# Fitting an antibody to a consortin domain

An arginine projects from a helix of our target, a Consortin N-terminal domain-containing protein from ray-finned fish (Actinopteri), with lysines and hydrophobic side chains for neighbours. Facing it is an antibody Fv, made of a heavy (VH) and a light (VL) variable domain. Nothing here is measured: all structures and outcomes are computed.

Target sequence: MRRPAAGAGFMSRAGMLSDDREALYVQGRQFQQQGEPEAARKCFLTCLQGLTHVHSFQSLPDCLHQIAEVFNHEKKYVKALRFIQAEKMFYEVALADLTALQGSSGKSTVLTILAYTV

Starting design: VH: QVQLVESGGGVVRPGRSLRLSCAASGFTITDYDMNWVRQAPGKGLEWVAYIDNSGSDKYYRDSVKGRFTISRDDSKNTLYLQMNSLRTEDTAVYYCAREPVPKLKDSGEIEIDDVWGLGTTVTVSS VL: DIVMTQSPLSLSVTPGEPASISCRSSQSPSIYSLVWGVDWYLQKPGHSPQLLIYLISNRASGVPDRFSGSGSGTEYTLKISRVEAEDVGVYYCMQPLENSMTFGQGTKLEIK

Modelled complex:
């Protein structure tokens, strides 16, 4: 019986590309739909490793949220809080960046945040 | 009153075994992740082993893998560390610790508390 | 395989003066390291360790507001705005990586 190797279509952990992160995130969501939360958590956590340019992973805030939900379901509340705080910090930094770019006008900051959260 | 009490330490020769116990009172250990942390004389803190609240996930520092086993007896509310093939480098005070947990106070403030035992001394010498 | 490096390893402070302890993680800077952050522990002489700061900057129960934590990426700092005699002990930074606790070497704080 042959089974696909986990991560066979992706770079090693040291060199994951942005497209590979999005595909890995989708795989984690598929494990959730199949009722395999441990495999889902591993996928989501692996998406974060080596990520230094946060904009290169479009699903980052969703991924942080899903990790927090998995830990909350496992009753690992302190771990869940770490990821909730990271998600919050992501949006706070994003808001600060948008406010700095739009400081003279200011009026489009709310619309930009709403478009970002769809 | 929430408490952790370690026991089972002692003086043994290298290659021998000891089993440490950590009795919990005031809370149920199956609700929390638990750790063993050790401290050699005059040295810093060193993590040893972890067991999650379900009891199925166990992790160890590399230097003790294959020699130490973390476990618990839910009916006795007690955490254990079975230490086999002891080495002189394993000489330390061994602490058990409950993971910190958030508690929402009536004020709306979140409080984070941890619980450590007082430790039990293991000496491995020839 | 994270290594946490503290500096200084020993600190002698006049009461009422500030103190600062730094901690550097060997983990590369990333969102992953930011999520795990750093916790700080104090071990007073003859006592078990106790949590002081959780997730970079959050004080544990009963910790005075003269204690503060900060940092990002791989570098973290614990500050005491005015050192008191009861602050004597060894301070450890710790980075939890999923299901482990990686402690720094410790910083012994003494009163001059």
């Amino acid at each position: 019986m042959r089974r696909p190797a986990a991560g066979a279509g992706f770079m090693s952990r040291a060199g994951m590309l942005s497209d590979d992160r999005e595909a890995l995130y989708v795989q984690g969501r598929q494990f959730q739909q199949q009722g395999e939360p441990e495999a889902a958590r591993k996928c989501f956590l692996t998406c974060l490793q080596g990520l230094t340019h946060v904009h290169s992973f479009q699903s980052l805030p969703d991924c942080l949220h899903q990790i927090a939900e998995v830990f909350n379901h496992e009753k690992k509340y302190v771990k869940a809080l770490r990821f909730i705080q990271a998600e919050k910090m992501f949006y706070e930094v994003a808001l600060a960046d948008l406010t700095a770019l739009q400081g003279s006008s200011g009026k489009s900051t709310v619309l930009t945040i709403l478009a970002y959260t769809v | 009153q929430v408490q952790l009490v370690e026991s089972g330490g002692g003086v043994v020769r290298p290659g021998r075994s000891l089993r440490l116990s950590c009795a919990a009172s005031g809370f149920t250990i199956t609700d929390y992740d638990m750790n063993w942390v050790r401290q050699a004389p005059g040295k810093g803190l060193e993590w040893v082993a972890y067991i999650d609240n379900s009891g199925s996930d166990k992790y160890y520092r590399d230097s003790v893998k294959g020699r130490f086993t973390i476990s618990r007896d839910d009916s006795k509310n007690t955490l254990y560390l079975q230490m086999n093939s002891l080495r002189t480098e394993d000489t330390a005070v061994y602490y058990c610790a409950r993971e910190p947990v958030p508690k929402l106070k009536d004020s709306g403030e979140i409080e984070i508390d941890d619980v450590w035992g007082l430790g039990t001394t293991v000496t491995v010498s020839s | 395989d994270i290594v946490m490096t503290q500096s200084p390893l020993s600190l002698s402070v006049t009461p009422g003066e500030p103190a600062s302890i730094s901690c550097r993680s060997s983990q590369s800077p990333s969102i992953y390291s930011l999520v795990w952050g750093v916790d700080w522990y104090l071990q007073k002489p003859g006592h078990s360790p106790q949590l002081l700061i959780y997730l970079i900057s959050n004080r544990a129960s009963g910790v005075p507001d003269r204690f503060s934590g900060s940092g990002s990426g791989t570098e973290y700092t614990l500050k005491i705005s005015r050192v008191e005699a009861e602050d004597v002990g060894v301070y450890y930074c710790m980075q939890p990586l999923e299901n482990s606790m990686t402690f720094g070497q410790g910083t012994k704080l003494e009163i001059k």

Numbering is sequential along each chain, with no antibody scheme applied. The arginine is target Arg82, which starts out in a salt bridge with VL Asp39. Each step edits the working design, meaning the best one so far.

## 1. VH p.Asp57Asn and VL p.Ser30Tyr

VH Asp57, in CDR-H2, sits near the like charge of target Glu38. VL Ser30, in CDR-L1, grazes target Leu51 and Thr52. With both edits, the Fv is a looser predicted binder than the starting design, which stays.

The variant cannot be placed reliably on the target, so contacts offer no explanation and neither edit can be singled out.

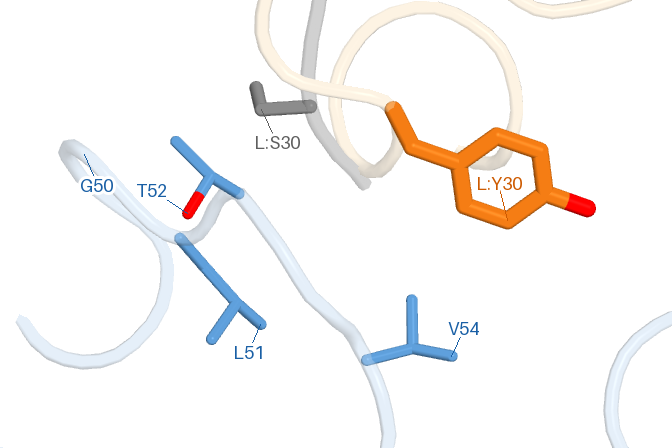
VL p.Ser30Tyr beside target Gly50, Leu51 and Thr52, with the old side chain gray, the new one orange and target residues blue. In every panel, a dashed line is a polar contact in that particular model; the description keeps to bonds found in a majority of the models.

## 2. VL p.Ile31Leu and VL p.Leu55Asp

VL Ile31 rests against target Leu48, Leu51 and Leu60 and shares a backbone hydrogen bond with Leu51. VL Leu55, in CDR-L2, lies along target Arg82 and Gln85. Relative to the working design, the pair greatly weakens the predicted association and is dropped.

No dependable structure emerges. Moving a side-chain branch could spoil the hydrophobic fit, and partly burying an aspartate could be costly, but both are guesses.

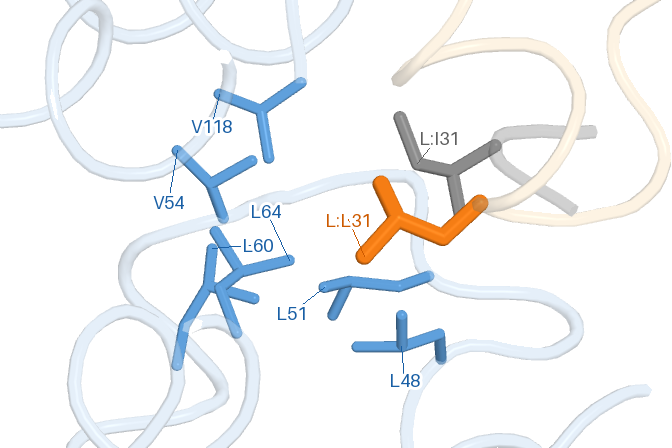
VL p.Ile31Leu among target Leu48, Leu51, Val54 and Leu60.

## 3. VL p.Leu97Ser

VL Leu97, in CDR-L3, has no lasting contact with the target. The prediction for serine: improved binding. This becomes the working design.

Serine only brushes target Lys79. Elsewhere, VL Ser30 settles against target Gly50, and VL Asn99 loses its hydrogen bond to target Lys79. The benefit is probably indirect, with a small polar residue letting the loops sit more comfortably.

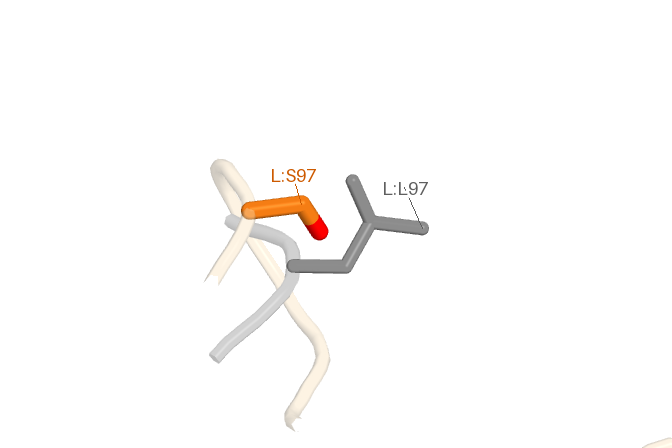
VL p.Leu97Ser, with no target residue near enough to draw.

## 4. VL p.Glu98Gln

VL Glu98 forms a salt bridge with target Arg41, leans on Arg41, Leu45 and Phe71, and reaches Lys79 through a backbone hydrogen bond. Glutamine yields a looser predicted binder than the working design, so glutamate stays.

The backbone bond survives, but the packing goes and the salt bridge becomes an ordinary hydrogen bond. Since the two side chains are nearly the same size, the missing charge is the likely cause.

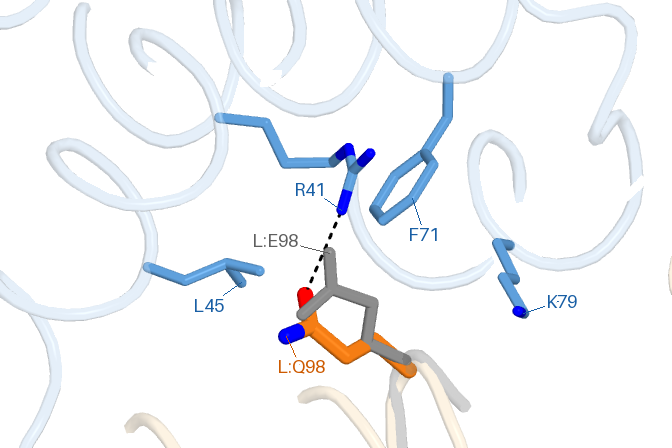
VL p.Glu98Gln with target Arg41, Leu45, Phe71 and Lys79.

## 5. VL p.Tyr54Gln

Framework residue VL Tyr54 touches target Val78 and Arg82 in the starting design but has no stable contact in the working design. Replacing it weakens the modelled association, and the edit is set aside.

Glutamine skims those same residues while the Fv shifts. Among other changes, VH Asp57 gains a salt bridge to target Lys76, and VH Pro102 leaves target Tyr77. The tyrosine may help set the antibody's angle of approach.

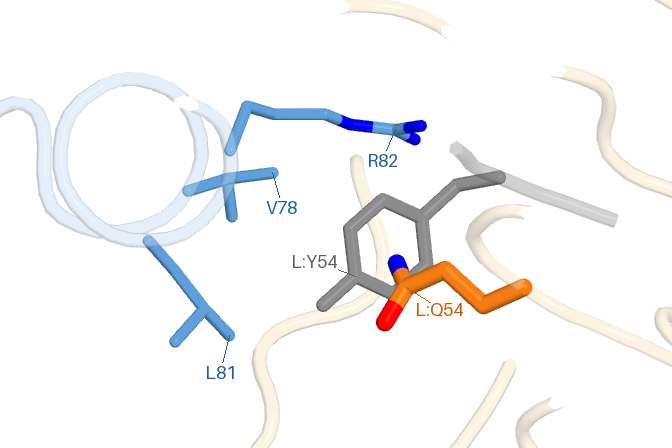
VL p.Tyr54Gln near target Val78, Leu81 and Arg82.

## 6. VH p.Pro100Arg and VH p.Pro102Ala

In CDR-H3, VH Pro100 lightly touches target Val78, and VH Pro102 rests on target Tyr77. The computed result: impaired binding. Both prolines remain.

The new arginine brings positive charge close to target Arg82, the alanine only grazes target Val78 and Leu81, and VL Leu55 loses target Gln85. Repulsion, lost packing and a floppier loop could each contribute.

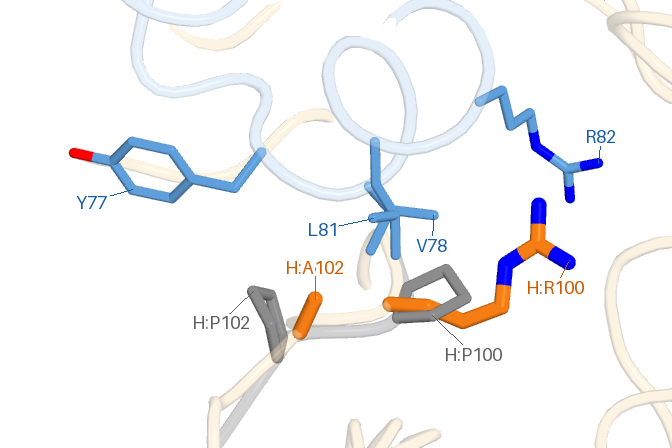
VH p.Pro100Arg and VH p.Pro102Ala with target Tyr77, Val78, Leu81 and Arg82.

## 7. VL p.Ile31Phe and VL p.Asn58Leu

VL Ile31 now nestles against target Leu51 and Val54, keeping its backbone bond. VL Asn58, in CDR-L2, just reaches target Gln85. The edited Fv is predicted to bind far more loosely than the working design and is discarded.

Its placement is too uncertain to show contacts. Phenylalanine may be too bulky, and step 2 also hints at a shape preference at this position, but a second edit clouds both cases.

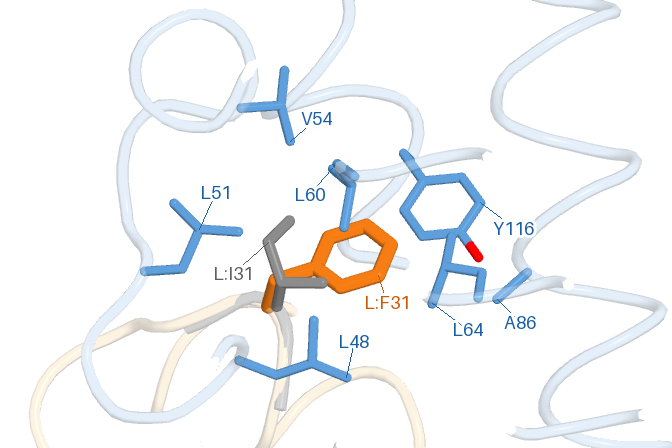
VL p.Ile31Phe among target Leu48, Leu51, Val54 and Leu64.

## 8. VL p.Tyr32Ala

VL Tyr32 lies against target Leu48 and Gln49. Relative to the working design, alanine leaves the predicted association about the same, and it is not adopted.

Alanine still meets target Leu48, although the Gln49 contact goes and VL Ser30 parts from target Gly50. The aromatic ring apparently adds little on balance.

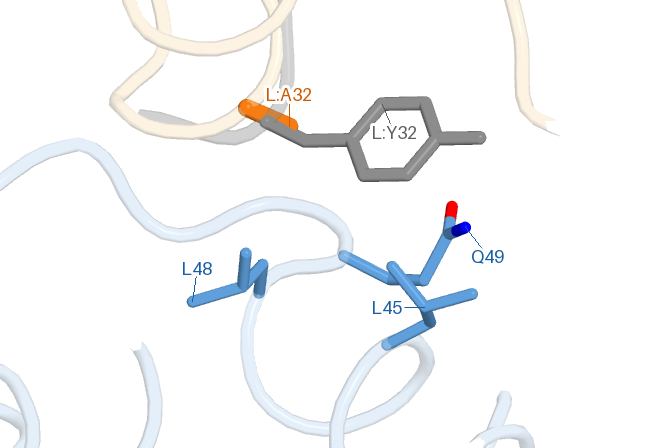
VL p.Tyr32Ala beside target Leu45, Leu48 and Gln49.

## 9. VH p.Asp33Glu

VH Asp33, in CDR-H1, rests against target Lys76 and forms a salt bridge with Lys79. The prediction for glutamate: improved binding. The edit joins the working design.

Both contacts persist. VL Pro96 now meets target Arg82, while VH Tyr50 gives up its hydrogen bond to target Lys79. The extra methylene may let the acid reach its lysine with less strain.

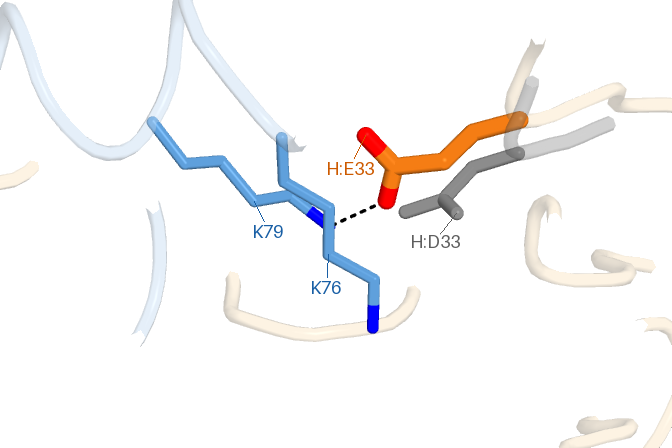
VH p.Asp33Glu with target Lys76 and Lys79.

## 10. VH p.Glu33Ser

Serine replaces the VH glutamate that touches target Lys76 and pairs with Lys79. The result is a looser predicted binder than the working design, so glutamate is kept.

Serine scarcely reaches target Lys76, and the salt bridge is gone. VH Tyr50 recovers its hydrogen bond to target Lys79, but a neutral partner seems a poor substitute for a charged one.

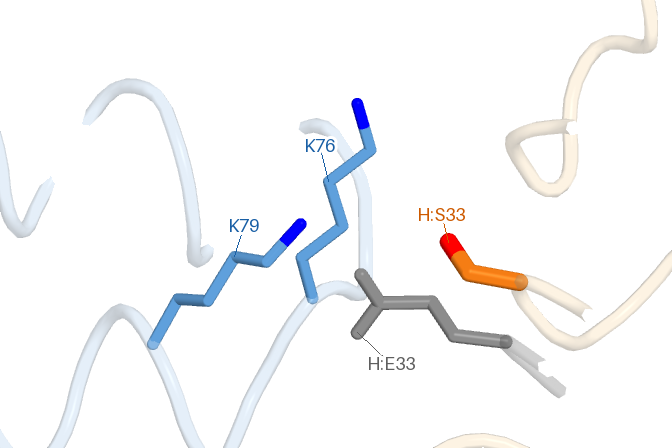
VH p.Glu33Ser with target Lys76 and Lys79.

## 11. VL p.Trp36Tyr and VL p.Leu55Asp

VL Trp36, in CDR-L1, sits among target Phe71, Lys79, Arg82 and Phe83, with a backbone hydrogen bond to Arg82. VL Leu55 covers target Leu81, Arg82 and Gln85. Together the edits sharply weaken the modelled association, and neither is kept.

Tyrosine retains only the backbone bond and the contact with target Phe83. Aspartate trades leucine's packing for a salt bridge to target Arg82, which loses touch with VL Pro96. The new charge pair probably cannot repay so much lost nonpolar contact.

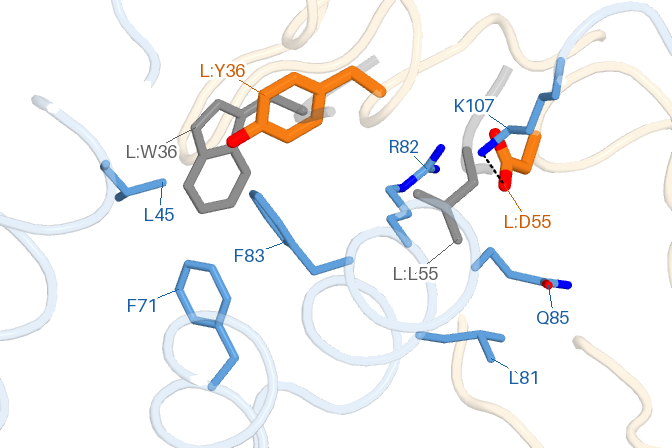
VL p.Trp36Tyr and VL p.Leu55Asp with target Phe71, Leu81, Arg82, Phe83 and Gln85.

## 12. VL p.Tyr32Met and VL p.Trp36Glu

VL Tyr32 now touches target Leu45, Leu48 and Gln49, while VL Trp36 spans target Phe71, Lys79, Arg82 and Phe83. The computed result: severely impaired binding. The working design stands.

Methionine holds only target Leu48. Glutamate keeps the backbone bond but none of tryptophan's packing, and VL Glu98 loses its salt bridge to target Arg41. Because VL position 32 tolerates alanine, suspicion falls mainly on the acid placed beside the phenylalanines.

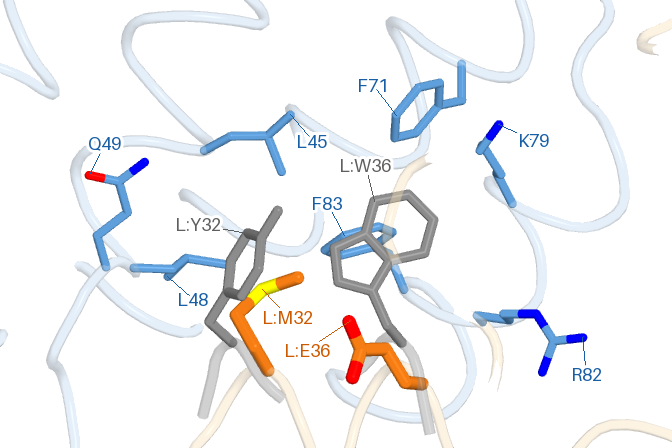
VL p.Tyr32Met and VL p.Trp36Glu with target Leu48, Gln49, Phe71, Arg82 and Phe83.

## 13. VL p.Ser30Asn and VL p.Tyr32Leu

VL Ser30 rests on target Gly50, and VL Tyr32 on target Leu45, Leu48 and Gln49. This pair gives a tighter predicted binder than the working design, and both edits are carried forward.

Asparagine merely brushes target Leu51 and Thr52. Leucine keeps target Leu48 and picks up Phe83, linking hydrophobic residues from separate helices. That is a plausible source of the gain, though neither edit is tested alone.

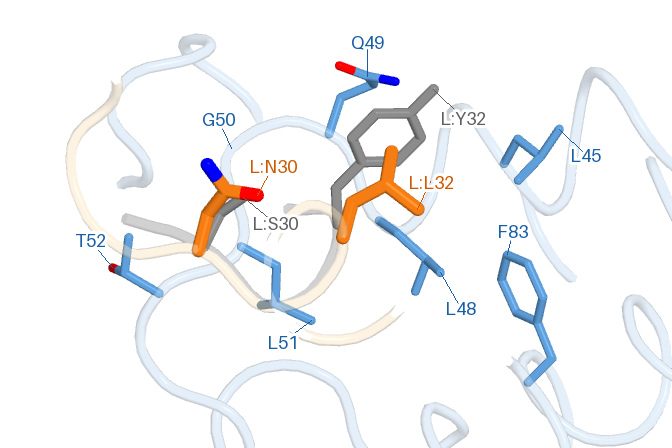
VL p.Ser30Asn and VL p.Tyr32Leu with target Leu48, Gly50, Leu51, Thr52 and Phe83.

## 14. VL p.Pro29Arg

VL Pro29 makes glancing contact with target Thr52. Relative to the working design, arginine hardly alters the predicted association, and proline stays.

The longer side chain only skims target Leu51, Thr52 and His53, which suggests a rim position with little at stake.

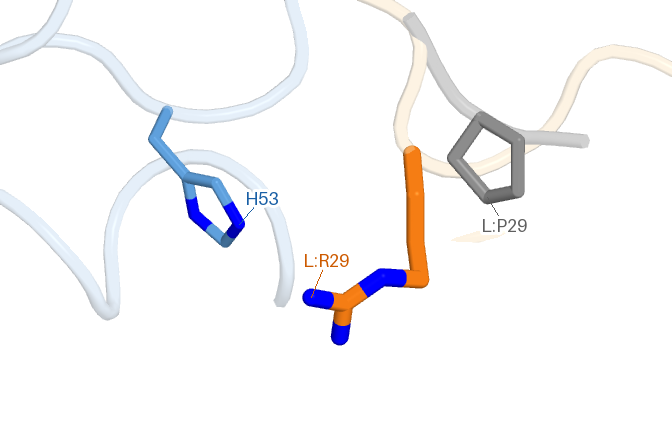
VL p.Pro29Arg near target His53.

## 15. VH p.Glu33Phe and VL p.Trp36Leu

VH Glu33 lies against target Lys76 and Lys79, pairing with the latter, and VL Trp36 occupies its site by target Phe71 and Phe83. The prediction for these edits: greatly impaired binding. Both are dropped.

There is no trustworthy structure to inspect. Losing the acid is unfavorable in step 10, and shrinking the tryptophan may add to that cost.

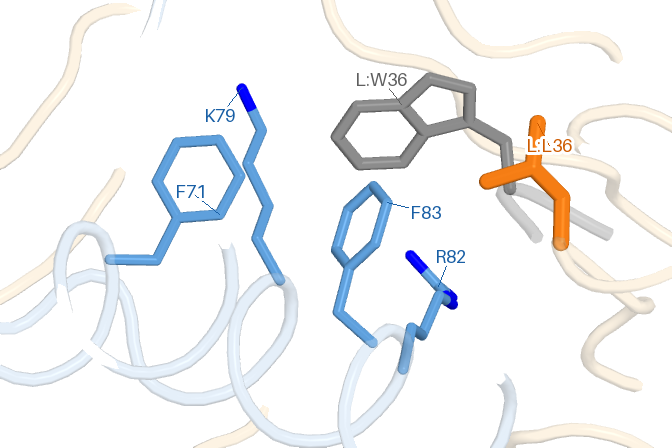
VL p.Trp36Leu with target Phe71, Lys79, Arg82 and Phe83.

## 16. VH p.Glu33Asp and VL p.Trp36Tyr

The same residues, facing the same target lysines and phenylalanines, now become a shorter acid and a smaller aromatic. The Fv is a looser predicted binder than the working design, which is retained.

Aspartate forms salt bridges with both target Lys76 and Lys79. Tyrosine keeps the backbone bond and rests on target Arg82 and Phe83 but misses Lys79 and Phe71, and VL Glu98 also loses target Phe71. Step 9 already favors glutamate over aspartate, so tyrosine's share of the loss is uncertain.

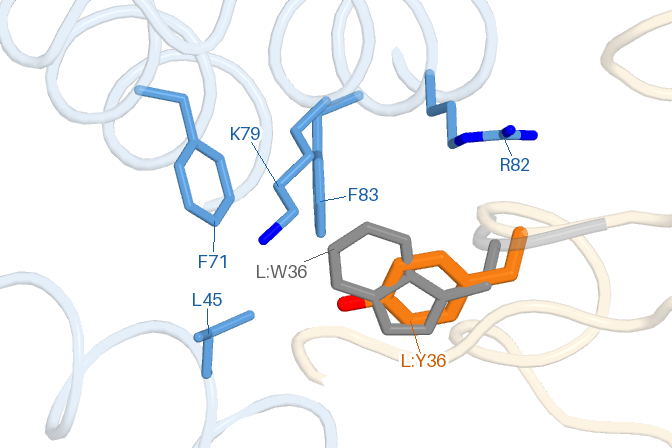
VL p.Trp36Tyr with target Phe71, Lys79, Arg82 and Phe83.

## What this target wants

The best design overall comes from step 13. It carries VH p.Asp33Glu along with VL p.Ser30Asn, p.Tyr32Leu and p.Leu97Ser. Its interface is confidently modelled, and its predicted binding is far better than that of the start.

Final design: VH: QVQLVESGGGVVRPGRSLRLSCAASGFTITDYEMNWVRQAPGKGLEWVAYIDNSGSDKYYRDSVKGRFTISRDDSKNTLYLQMNSLRTEDTAVYYCAREPVPKLKDSGEIEIDDVWGLGTTVTVSS VL: DIVMTQSPLSLSVTPGEPASISCRSSQSPNILSLVWGVDWYLQKPGHSPQLLIYLISNRASGVPDRFSGSGSGTEYTLKISRVEAEDVGVYYCMQPSENSMTFGQGTKLEIK

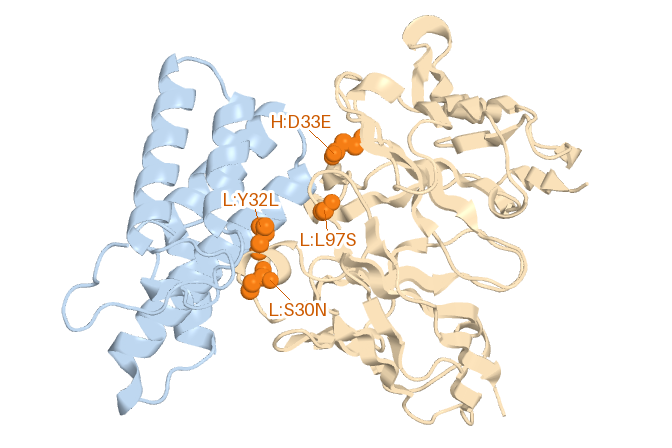
The whole final complex, with the target pale blue, the binder pale orange and side chains that differ from the start as orange spheres.

The predictions favor acids opposite the target's positive charges. Single edits support glutamate at VH 33 for target Lys79 and at VL 98 for target Arg41. VH Asp52 and VL Asp39, never varied, pair with target Lys76 and Arg82 respectively.

They also favor a close hydrophobic fit: VL Trp36 against target Phe71 and Phe83, VL Ile31 on target Leu51, VL Leu32 between target Leu48 and Phe83, and VL Leu55 along target Arg82. These preferences rest on paired edits and are less certain, as is the case for the prolines at VH 100 and 102. Serine at VL 97 and tyrosine at VL 54 seem to help indirectly.

The changes to avoid, by these predictions, are neutralizing either glutamate and, more tentatively, adding positive charge near target Arg82, reshaping VL Ile31, shrinking VL Trp36, or trading hydrophobic packing for an acid simply because a basic residue lies nearby.